# Shaping a nanobody against a Bacillus PqqD family protein

The target is a PqqD family protein from Bacillus: MDISVNKDVIVYEENNEIILVNMIKNNFYALDHTGSEIWKKIELLSEVTKIIDSIFQEFDGEREVIKNEIMDFIFNLEKAGVIEIDK

The starting nanobody, numbered sequentially along its chain, is: EVQLVESGGGVVQPGRSLRLSCAASGFTISDYKMHWVRQAPGKGLEWIGNIDSGGNTNYNPSLKSLVTISRDDSTNTLYLQMNSLRAEDTAIYYCARIEYGQSISLENADSWGKGTLVTVSS

Predicted structure:
């Protein structure tokens, strides 16, 4: 799966906090530190399997638990119109 | 019931200063990260900044020299001070409460005020 950031989303970052603003839906979303770290992987890697592998190398935990949490995060971003998932 | 009510907008001349207020009810404002955003006519939302429960502020880098966010816990009120106002600062100004999760999360604003209009016009 490939991920692209929706072109209508503005990204604000200060002090390791990320604010995402969807210019079409007129909503904004705040990411915590963990969400911000995953967001940076999304921007860098753009491919779901690579993002999961990168996070798993950096964090302790059960691979299936980490995978499911990352997938939930990704799907929530898609529902919010922040990203588009290309299957 | 959570409510946010912005006030203090109006018509103001370029170069002037203006302070907006956001009166909160139904929750204790100092327990949350509070945000100011604005929307100019025909444009999308622009994030202005926030203030956290400890009083730490973060600002949109393009506005950082022009705005100050503060809070009065005794009146449960959030403030936005704007200086050196320009025609491009004409917008509806909103305050918002945003909550974070403790794990991987994406949070949405779950409460918005109705906004207060600021018109900067000579």
């Amino acid at each position: 799966m490939d991920i692209s950031v929706n072109k209508d989303v503005i990204v604000y970052e200060e002090n390791n906090e990320i604010i995402l603003v969807n210019m079409i839906k007129n909503n904004f979303y705040a990411l915590d530190h963990t969400g911000s770290e995953i967001w940076k992987k999304i921007e860098l890697l753009s491919e779901v399997t690579k993002i999961i592998d990168s996070i798993f190398q950096e964090f302790d935990g059960e691979r299936e638990v980490i995978k499911n949490e990352i997938m939930d995060f990704i799907f929530n971003l898609e529902k919010a119109g922040v990203i588009e998932i290309d299957k | 019931e959570v409510q946010l009510v912005e006030s203090g907008g109006g018509v103001v001349q370029p170069g002037r200063s203006l302070r907006l207020s956001c009166a909160a009810s139904g929750f204790t404002i100092s327990d949350y990260k509070m945000h100011w955003v604005r929307q100019a006519p025909g444009k999308g939302l622009e994030w202005i900044g926030n203030i956290d429960s400890g009083g730490n502020t973060n600002y949109n880098p393009s506005l950082k020299s022009l705005v100050t966010i503060s809070r009065d816990d005794s009146t449960n009120t959030l403030y936005l001070q704007m200086n050196s106002l320009r025609a491009e600062d004409t917008a509806i100004y909103y305050c918002a409460r945003i909550e974070y999760g403790q794990s991987i999360s994406l949070e949405n604003a779950d409460s918005w005020g109705k906004g207060t209009l600021v018109t900067v016009s000579s």

All structures and binding effects described here are computed predictions, not measurements.

## CDR3 along the target's strand and helices

The first step is S105F+E107Y in the binder's CDR3 loop, where neither Ser105 nor Glu107 has a steady target contact. With these substitutions, affinity is predicted to increase, and the variant becomes the reference, the design to beat.

Phe105 lies against target Thr34, Gly35, Ile38, Glu69 and Phe73, all in helices, while Tyr107 touches and hydrogen-bonds to target Asp32. Their backbones bond to those of target Asp32 and Ala30, respectively, and binder Ser103 and Leu106 gain contacts too. The two rings probably help seat the loop, though their contributions cannot be separated here.

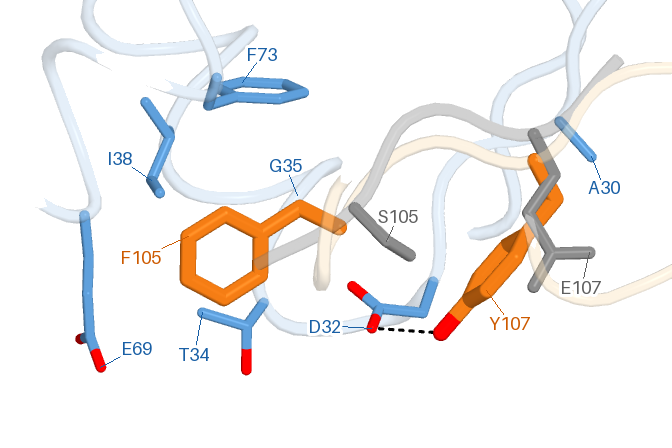
S105F+E107Y, with old side chains in gray, new ones in orange, and target residues including Ala30, Asp32, Ile38 and Phe73 in blue. In every panel, a dashed line is a polar contact in that particular model; the discussion ignores those that don't recur across predictions.

Next comes N108T+A109V. Binder Asn108 rests on target Tyr29, and binder Ala109 on target Phe28. The predicted consequence for complex formation is a gain, so both substitutions join the reference. Thr108 and Val109 keep the same partners, and binder Tyr100 gains a hydrogen bond to target Asp32. Both new residues are beta-branched, which may favor an extended backbone beside the target's strand.

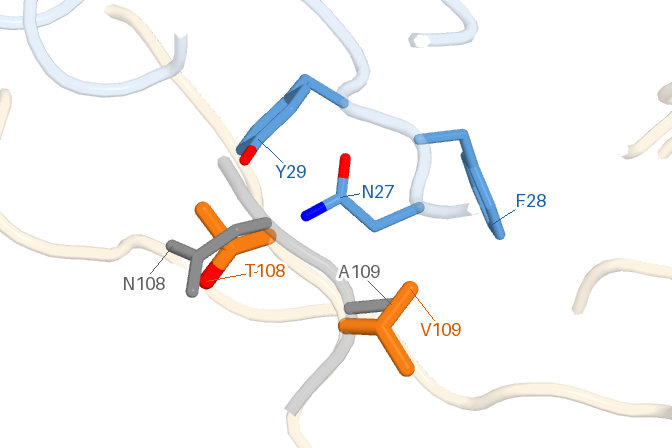
N108T+A109V beside target Asn27, Phe28 and Tyr29.

Y107F removes the hydroxyl from binder Tyr107, which lies against target Ala30 and Asp32. With the reference as baseline, predicted affinity stays about level, and Tyr107 is retained. Phenylalanine preserves both contacts and the backbone bond, suggesting that the hydroxyl adds little.

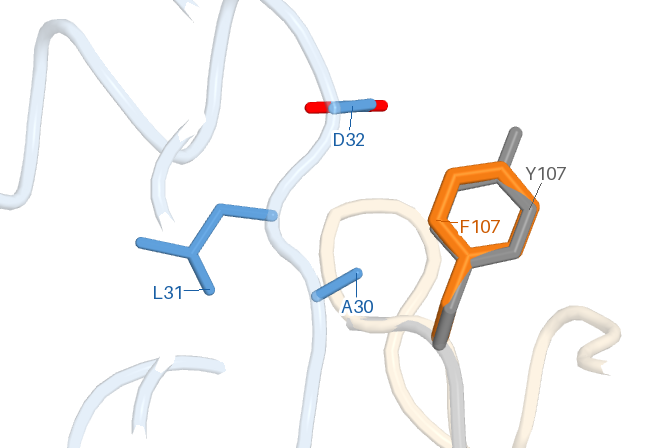
Y107F beside target Ala30, Leu31 and Asp32.

V109I enlarges binder Val109, which touches target Phe28. Modelled binding goes down relative to the reference. Ile109 still meets the same ring, while binder Tyr100 loses its hydrogen bond to target Asp32. The extra carbon may fit poorly, but the contacts do not establish a cause.

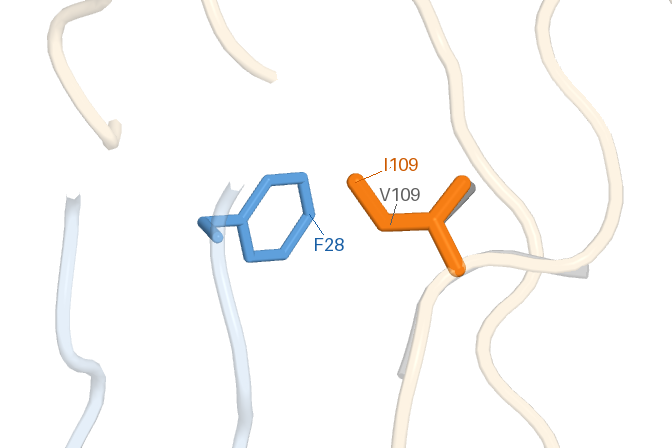
V109I beside target Phe28.

S103L replaces binder Ser103, which sits against target Asn76. The variant's predicted binding is judged equivalent to the reference, which stays unchanged. Leu103 keeps the contact, and binder Ile104 now reaches target Glu69 and Asp72. The binder's Tyr100 bond disappears here too, so its loss need not signal a penalty.

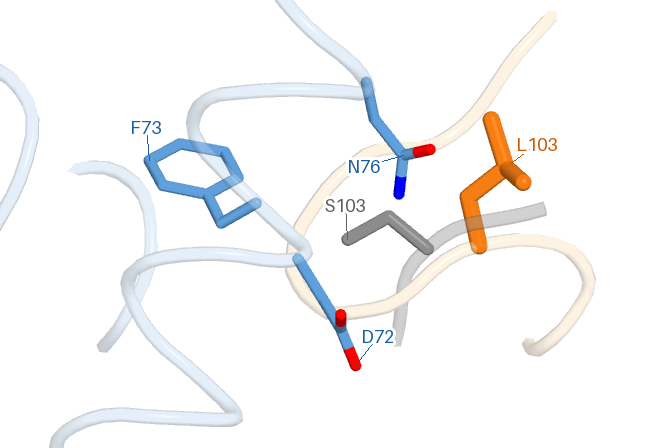
S103L near target Asp72, Phe73 and Asn76.

I104V shortens binder Ile104, which only grazes target Asp32 and Glu69. The modelled interaction is essentially unaffected, and Ile104 stays. Valine merely brushes target Asp32, so this position probably has little packing to lose.

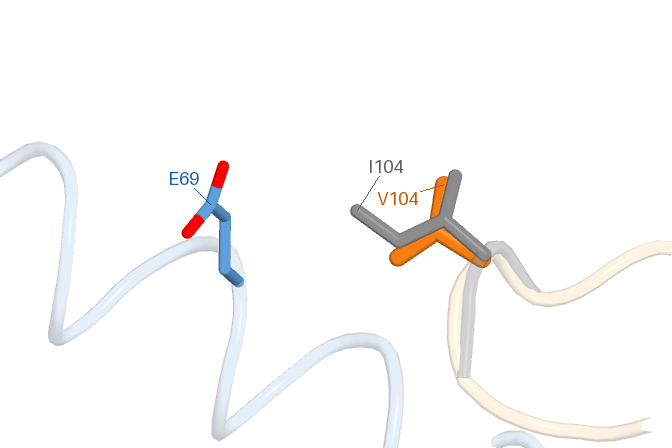
I104V near target Glu69.

Y100A+F105D removes two binder rings: Tyr100, hydrogen-bonded to target Asp32, and Phe105, lodged against the target's helices. Affinity is expected to decrease. Ala100 has no steady contact. Asp105 keeps the backbone bond but loses target Ile38 and Glu69, and brings a negative charge close to target Asp32. Lost packing and repulsion plausibly both contribute.

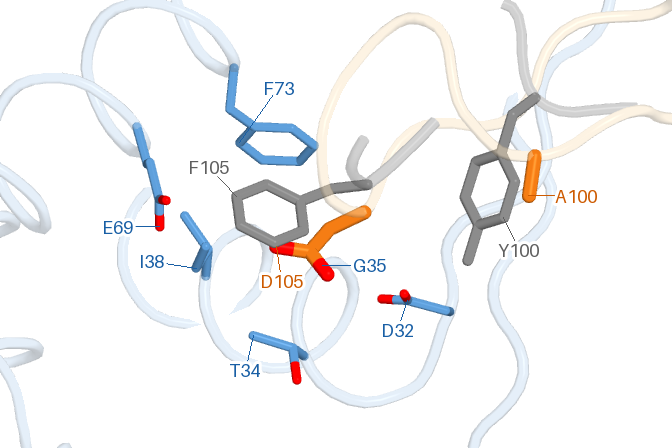
Y100A+F105D with target Asp32, Ile38, Glu69 and Phe73.

## CDR2 and the central stretch of CDR3

N58T+Y100I alters two binder loops. Asn58 in CDR2 touches target Glu14 and hydrogen-bonds to target Asn15, while Tyr100 bonds to target Asp32. The computed effect on complex formation is no real difference, so neither substitution is kept. Thr58 retains only the contact with target Glu14, and Ile100 has no steady partner. Both hydrogen bonds appear dispensable, which casts suspicion on Asp105 in the previous step.

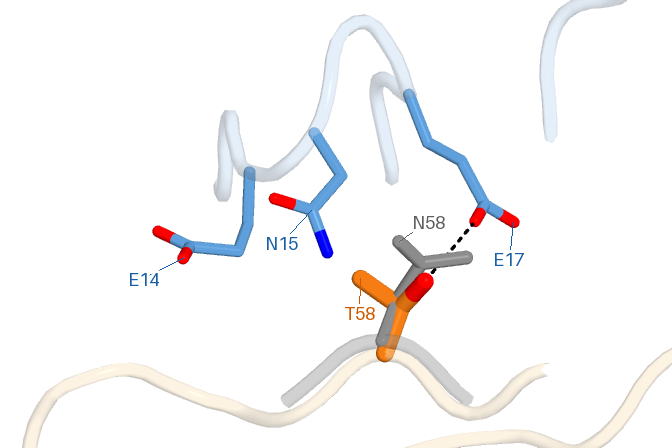
N58T beside target Glu14, Asn15 and Glu17.

F105I+Y107R replaces the binder rings that rest on the target's helices and on its Ala30 and Asp32. Against the reference, the pair sharply lowers predicted affinity. Ile105 has no stable contact, Arg107 only skims target Phe28, Tyr29 and Ala30, and both backbone bonds vanish. Although those bonds use no side-chain atoms, they seem to depend on side chains holding the loop in place.

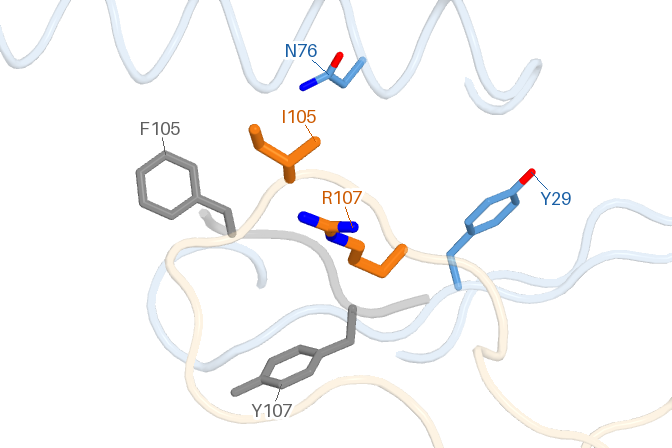
F105I+Y107R, with the old binder laid onto the new pose, near target Tyr29 and Asn76.

N58Q+Y107R lengthens binder Asn58, next to target Glu14 and Asn15, and replaces binder Tyr107, next to target Ala30 and Asp32. Predicted binding falls below the reference. Gln58 trades the bond to target Asn15 for one to Glu17. Arg107 keeps its backbone bond but loses the ring's packing, suggesting that a flexible, charged chain is a poor substitute even near an aspartate. Gln58 may share the cost.

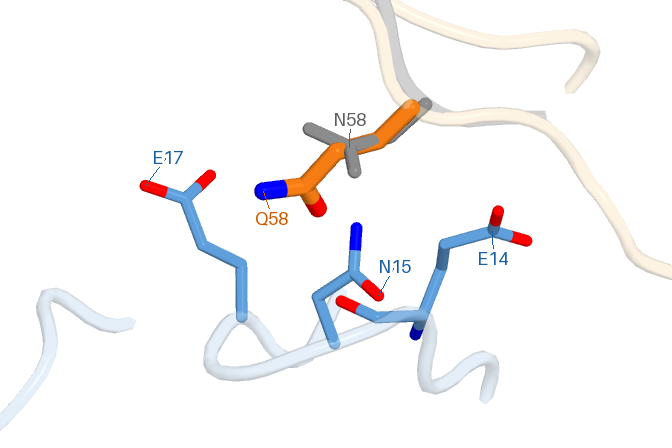
N58Q beside target Glu14, Asn15 and Glu17.

F105N changes only binder Phe105, whose contacts extend from target Asp32 to Ile38, Glu69 and Phe73. Its computed binding is judged worse than the reference. Asn105 retains the backbone bond and adds another hydrogen bond to target Asp32, yet no longer reaches target Ile38 or Glu69. An added polar bond apparently cannot replace the surface buried by a large nonpolar ring.

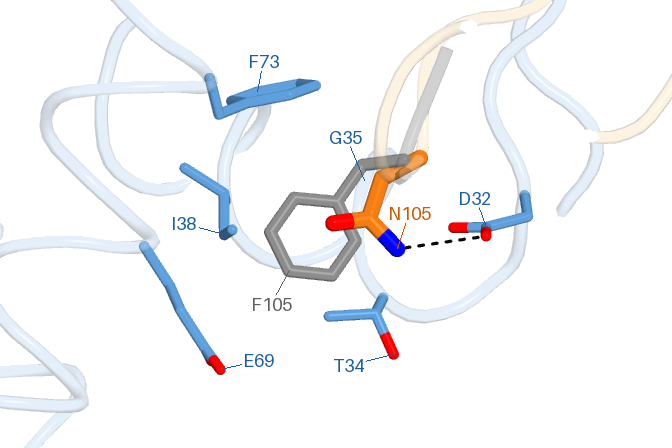
F105N with target Asp32, Thr34, Gly35, Ile38, Glu69 and Phe73.

In Q102M+L106S, binder Gln102 starts with only a glancing contact to target Asn76, while binder Leu106 leans on target Tyr29 and Phe73. The predicted interaction suffers. Met102 gains contacts with target Tyr29, Asn76 and Ala80, including a backbone hydrogen bond to Asn76, but Ser106 scarcely reaches the target. Losing leucine's cover of two aromatic residues may outweigh what methionine adds.

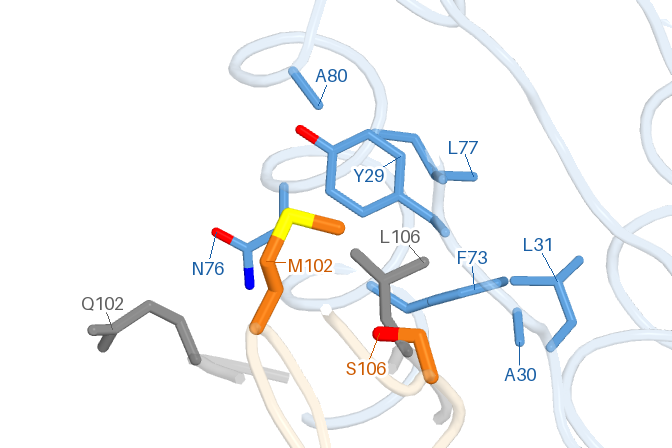
Q102M+L106S with target Tyr29, Phe73, Asn76 and Ala80.

Y107V puts a small branched residue in place of the binder ring lying on target Ala30 and Asp32. Affinity is predicted to drop steeply. Val107 keeps its backbone bond and contact with target Ala30, but neither it nor binder Phe105 now nestles against target Asp32. Since phenylalanine is tolerated here, the position seems to need the reach and flat face of a ring, beyond simple hydrophobicity.

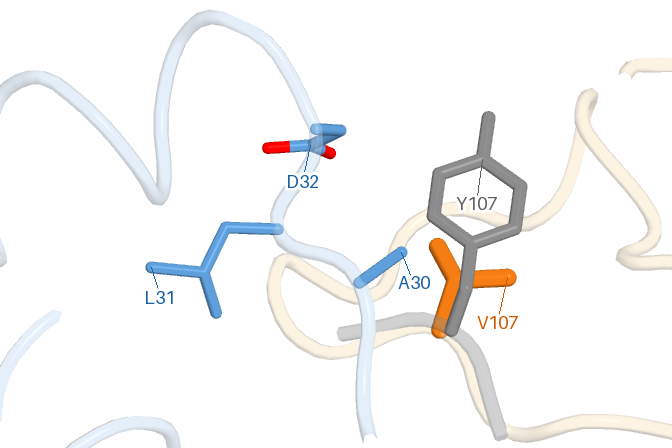
Y107V beside target Ala30, Leu31 and Asp32.

F105N+V109A shrinks binder Phe105, on the target's helices, and binder Val109, on target Phe28. The modelled result for complex formation is a loss. Asn105 again misses target Ile38 and Glu69, while Ala109 still touches target Phe28. F105N is unfavorable alone, so this step says little about alanine.

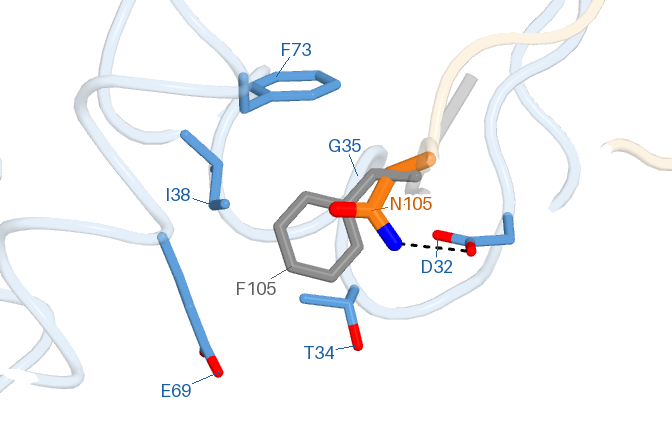
F105N among target Asp32, Ile38, Glu69 and Phe73.

Y59H+Y107K exchanges two binder tyrosines: Tyr59 in CDR2, which hardly meets target Glu14, and Tyr107, against target Ala30 and Asp32. The pair lowers predicted affinity from the reference level. His59 remains peripheral, and Lys107 keeps only the backbone bond. As with arginine, the missing ring is the likelier cause, though it is not isolated.

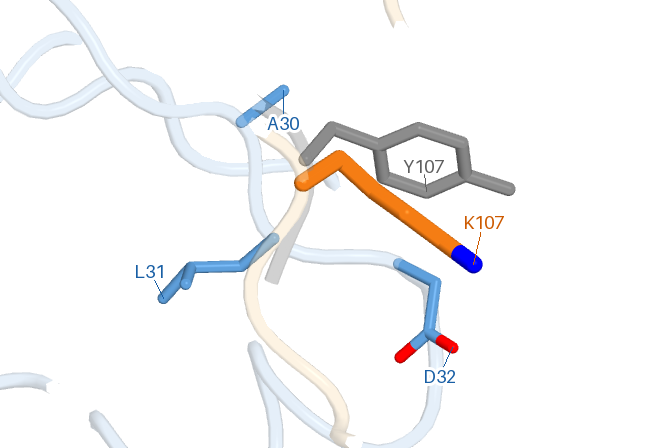
Y107K beside target Ala30, Leu31 and Asp32.

Y100P+F105D returns to binder Tyr100, bonded to target Asp32, and binder Phe105, on the helices. Computed binding is down against the reference. Pro100 makes no lasting contact, and Asp105 sits near the like charge of target Asp32 while losing target Gly35, Ile38 and Glu69. Repulsion and poorer packing again offer an explanation, and proline may also constrain the loop.

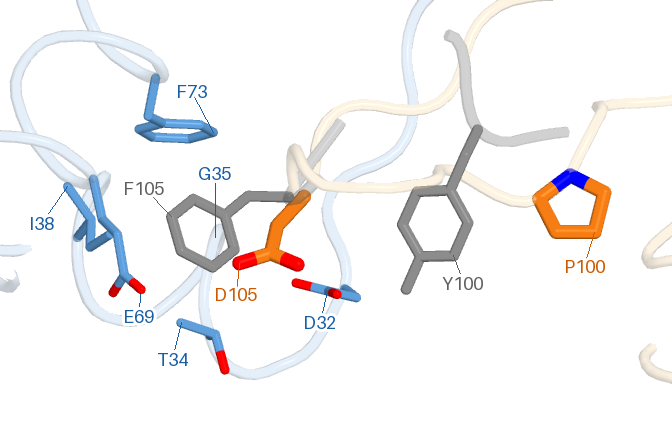
Y100P+F105D with target Asp32, Gly35, Ile38, Glu69 and Phe73.

## Around target Glu17 and Phe28

N58Y+S103H introduces rings at binder Asn58, beside target Glu14 and Asn15, and binder Ser103, beside target Asn76. Predicted binding is judged worse than the reference. Tyr58 spreads over target Glu14, Asn15 and Glu17 without a hydrogen bond, and His103 keeps serine's partner. Threonine at 58 also lacks that bond in a neutral variant, so the contacts give no clear explanation.

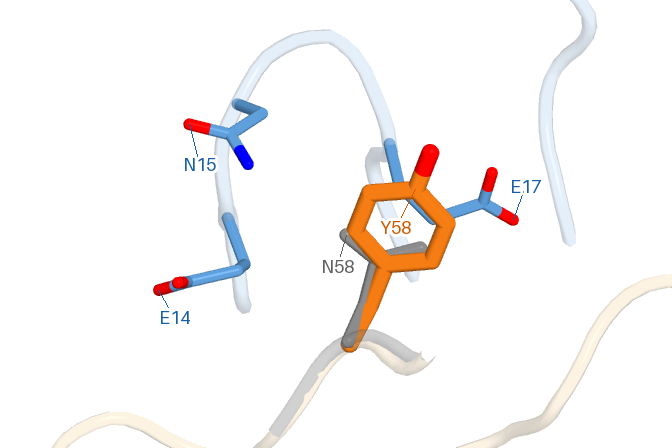
N58Y beside target Glu14, Asn15 and Glu17.

A96L+V109Y enlarges binder Ala96 and Val109, both touching target Phe28. The modelled interaction suffers. Both new side chains still meet that ring, but in the binder's framework Gln39 loses a hydrogen bond to target Asn26 and Leu45 loses contact with target Asn27. Added bulk probably crowds a site that is already filled, consistent with V109I.

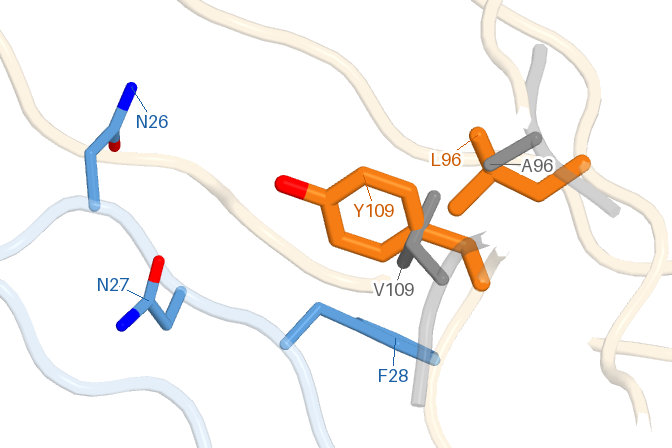
A96L+V109Y beside target Asn26, Asn27 and Phe28.

D52N neutralizes binder Asp52, a CDR2 residue without a steady target contact. Affinity is expected to increase, and the variant becomes the reference. Asn52 hydrogen-bonds to target Glu17, although binder Lys33 gives up its salt bridge to that residue. The likely benefit is that a hydrogen-bond donor of similar size replaces a negative charge near an acidic part of the target.

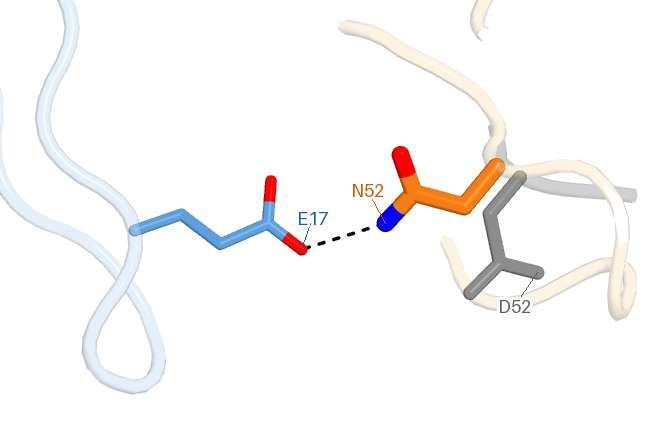
D52N beside target Glu17.

## The whole interface

The best design carries D52N+S105F+E107Y+N108T+A109V. It is predicted to bind far better than the starting nanobody, and its interface is modelled with confidence.

Its sequence is: EVQLVESGGGVVQPGRSLRLSCAASGFTISDYKMHWVRQAPGKGLEWIGNINSGGNTNYNPSLKSLVTISRDDSTNTLYLQMNSLRAEDTAIYYCARIEYGQSIFLYTVDSWGKGTLVTVSS

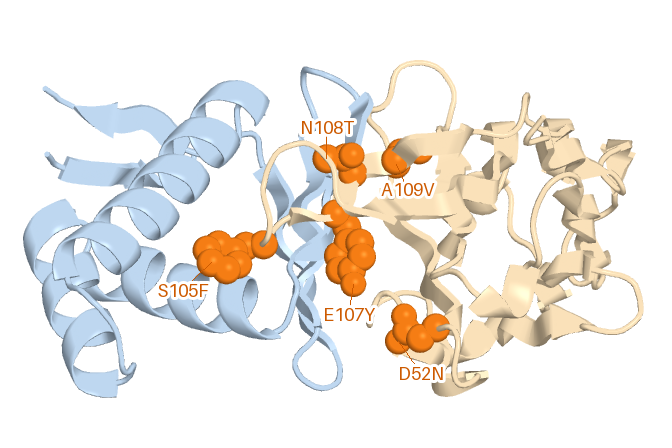
The final complex, with the target in pale blue, the binder in pale orange and side chains that differ from the start as orange spheres.

The predictions favor a CDR3 held by two aromatic residues: phenylalanine at binder position 105 against the target's helices, and tyrosine or phenylalanine at 107 over target Ala30 and Asp32, each with a backbone bond to the target. Paired substitutions give more tentative support to leucine at 106 and threonine at 108, both on target Tyr29. Target Phe28 is surrounded by binder His35, Val37, Ala96, Ile98, Val109 and Trp112, and compact residues appear to suit 96 and 109.

Near target Glu17, the models favor neutral hydrogen-bond donors, supplied by binder Asn50, Asn52 and Asn58, with direct evidence of a gain only at 52. Binder positions 100, 103 and 104 appear more forgiving. The predictions argue against small, polar or charged replacements for the two anchoring rings, extra bulk around target Phe28, and acidic side chains facing target Glu17 or Asp32.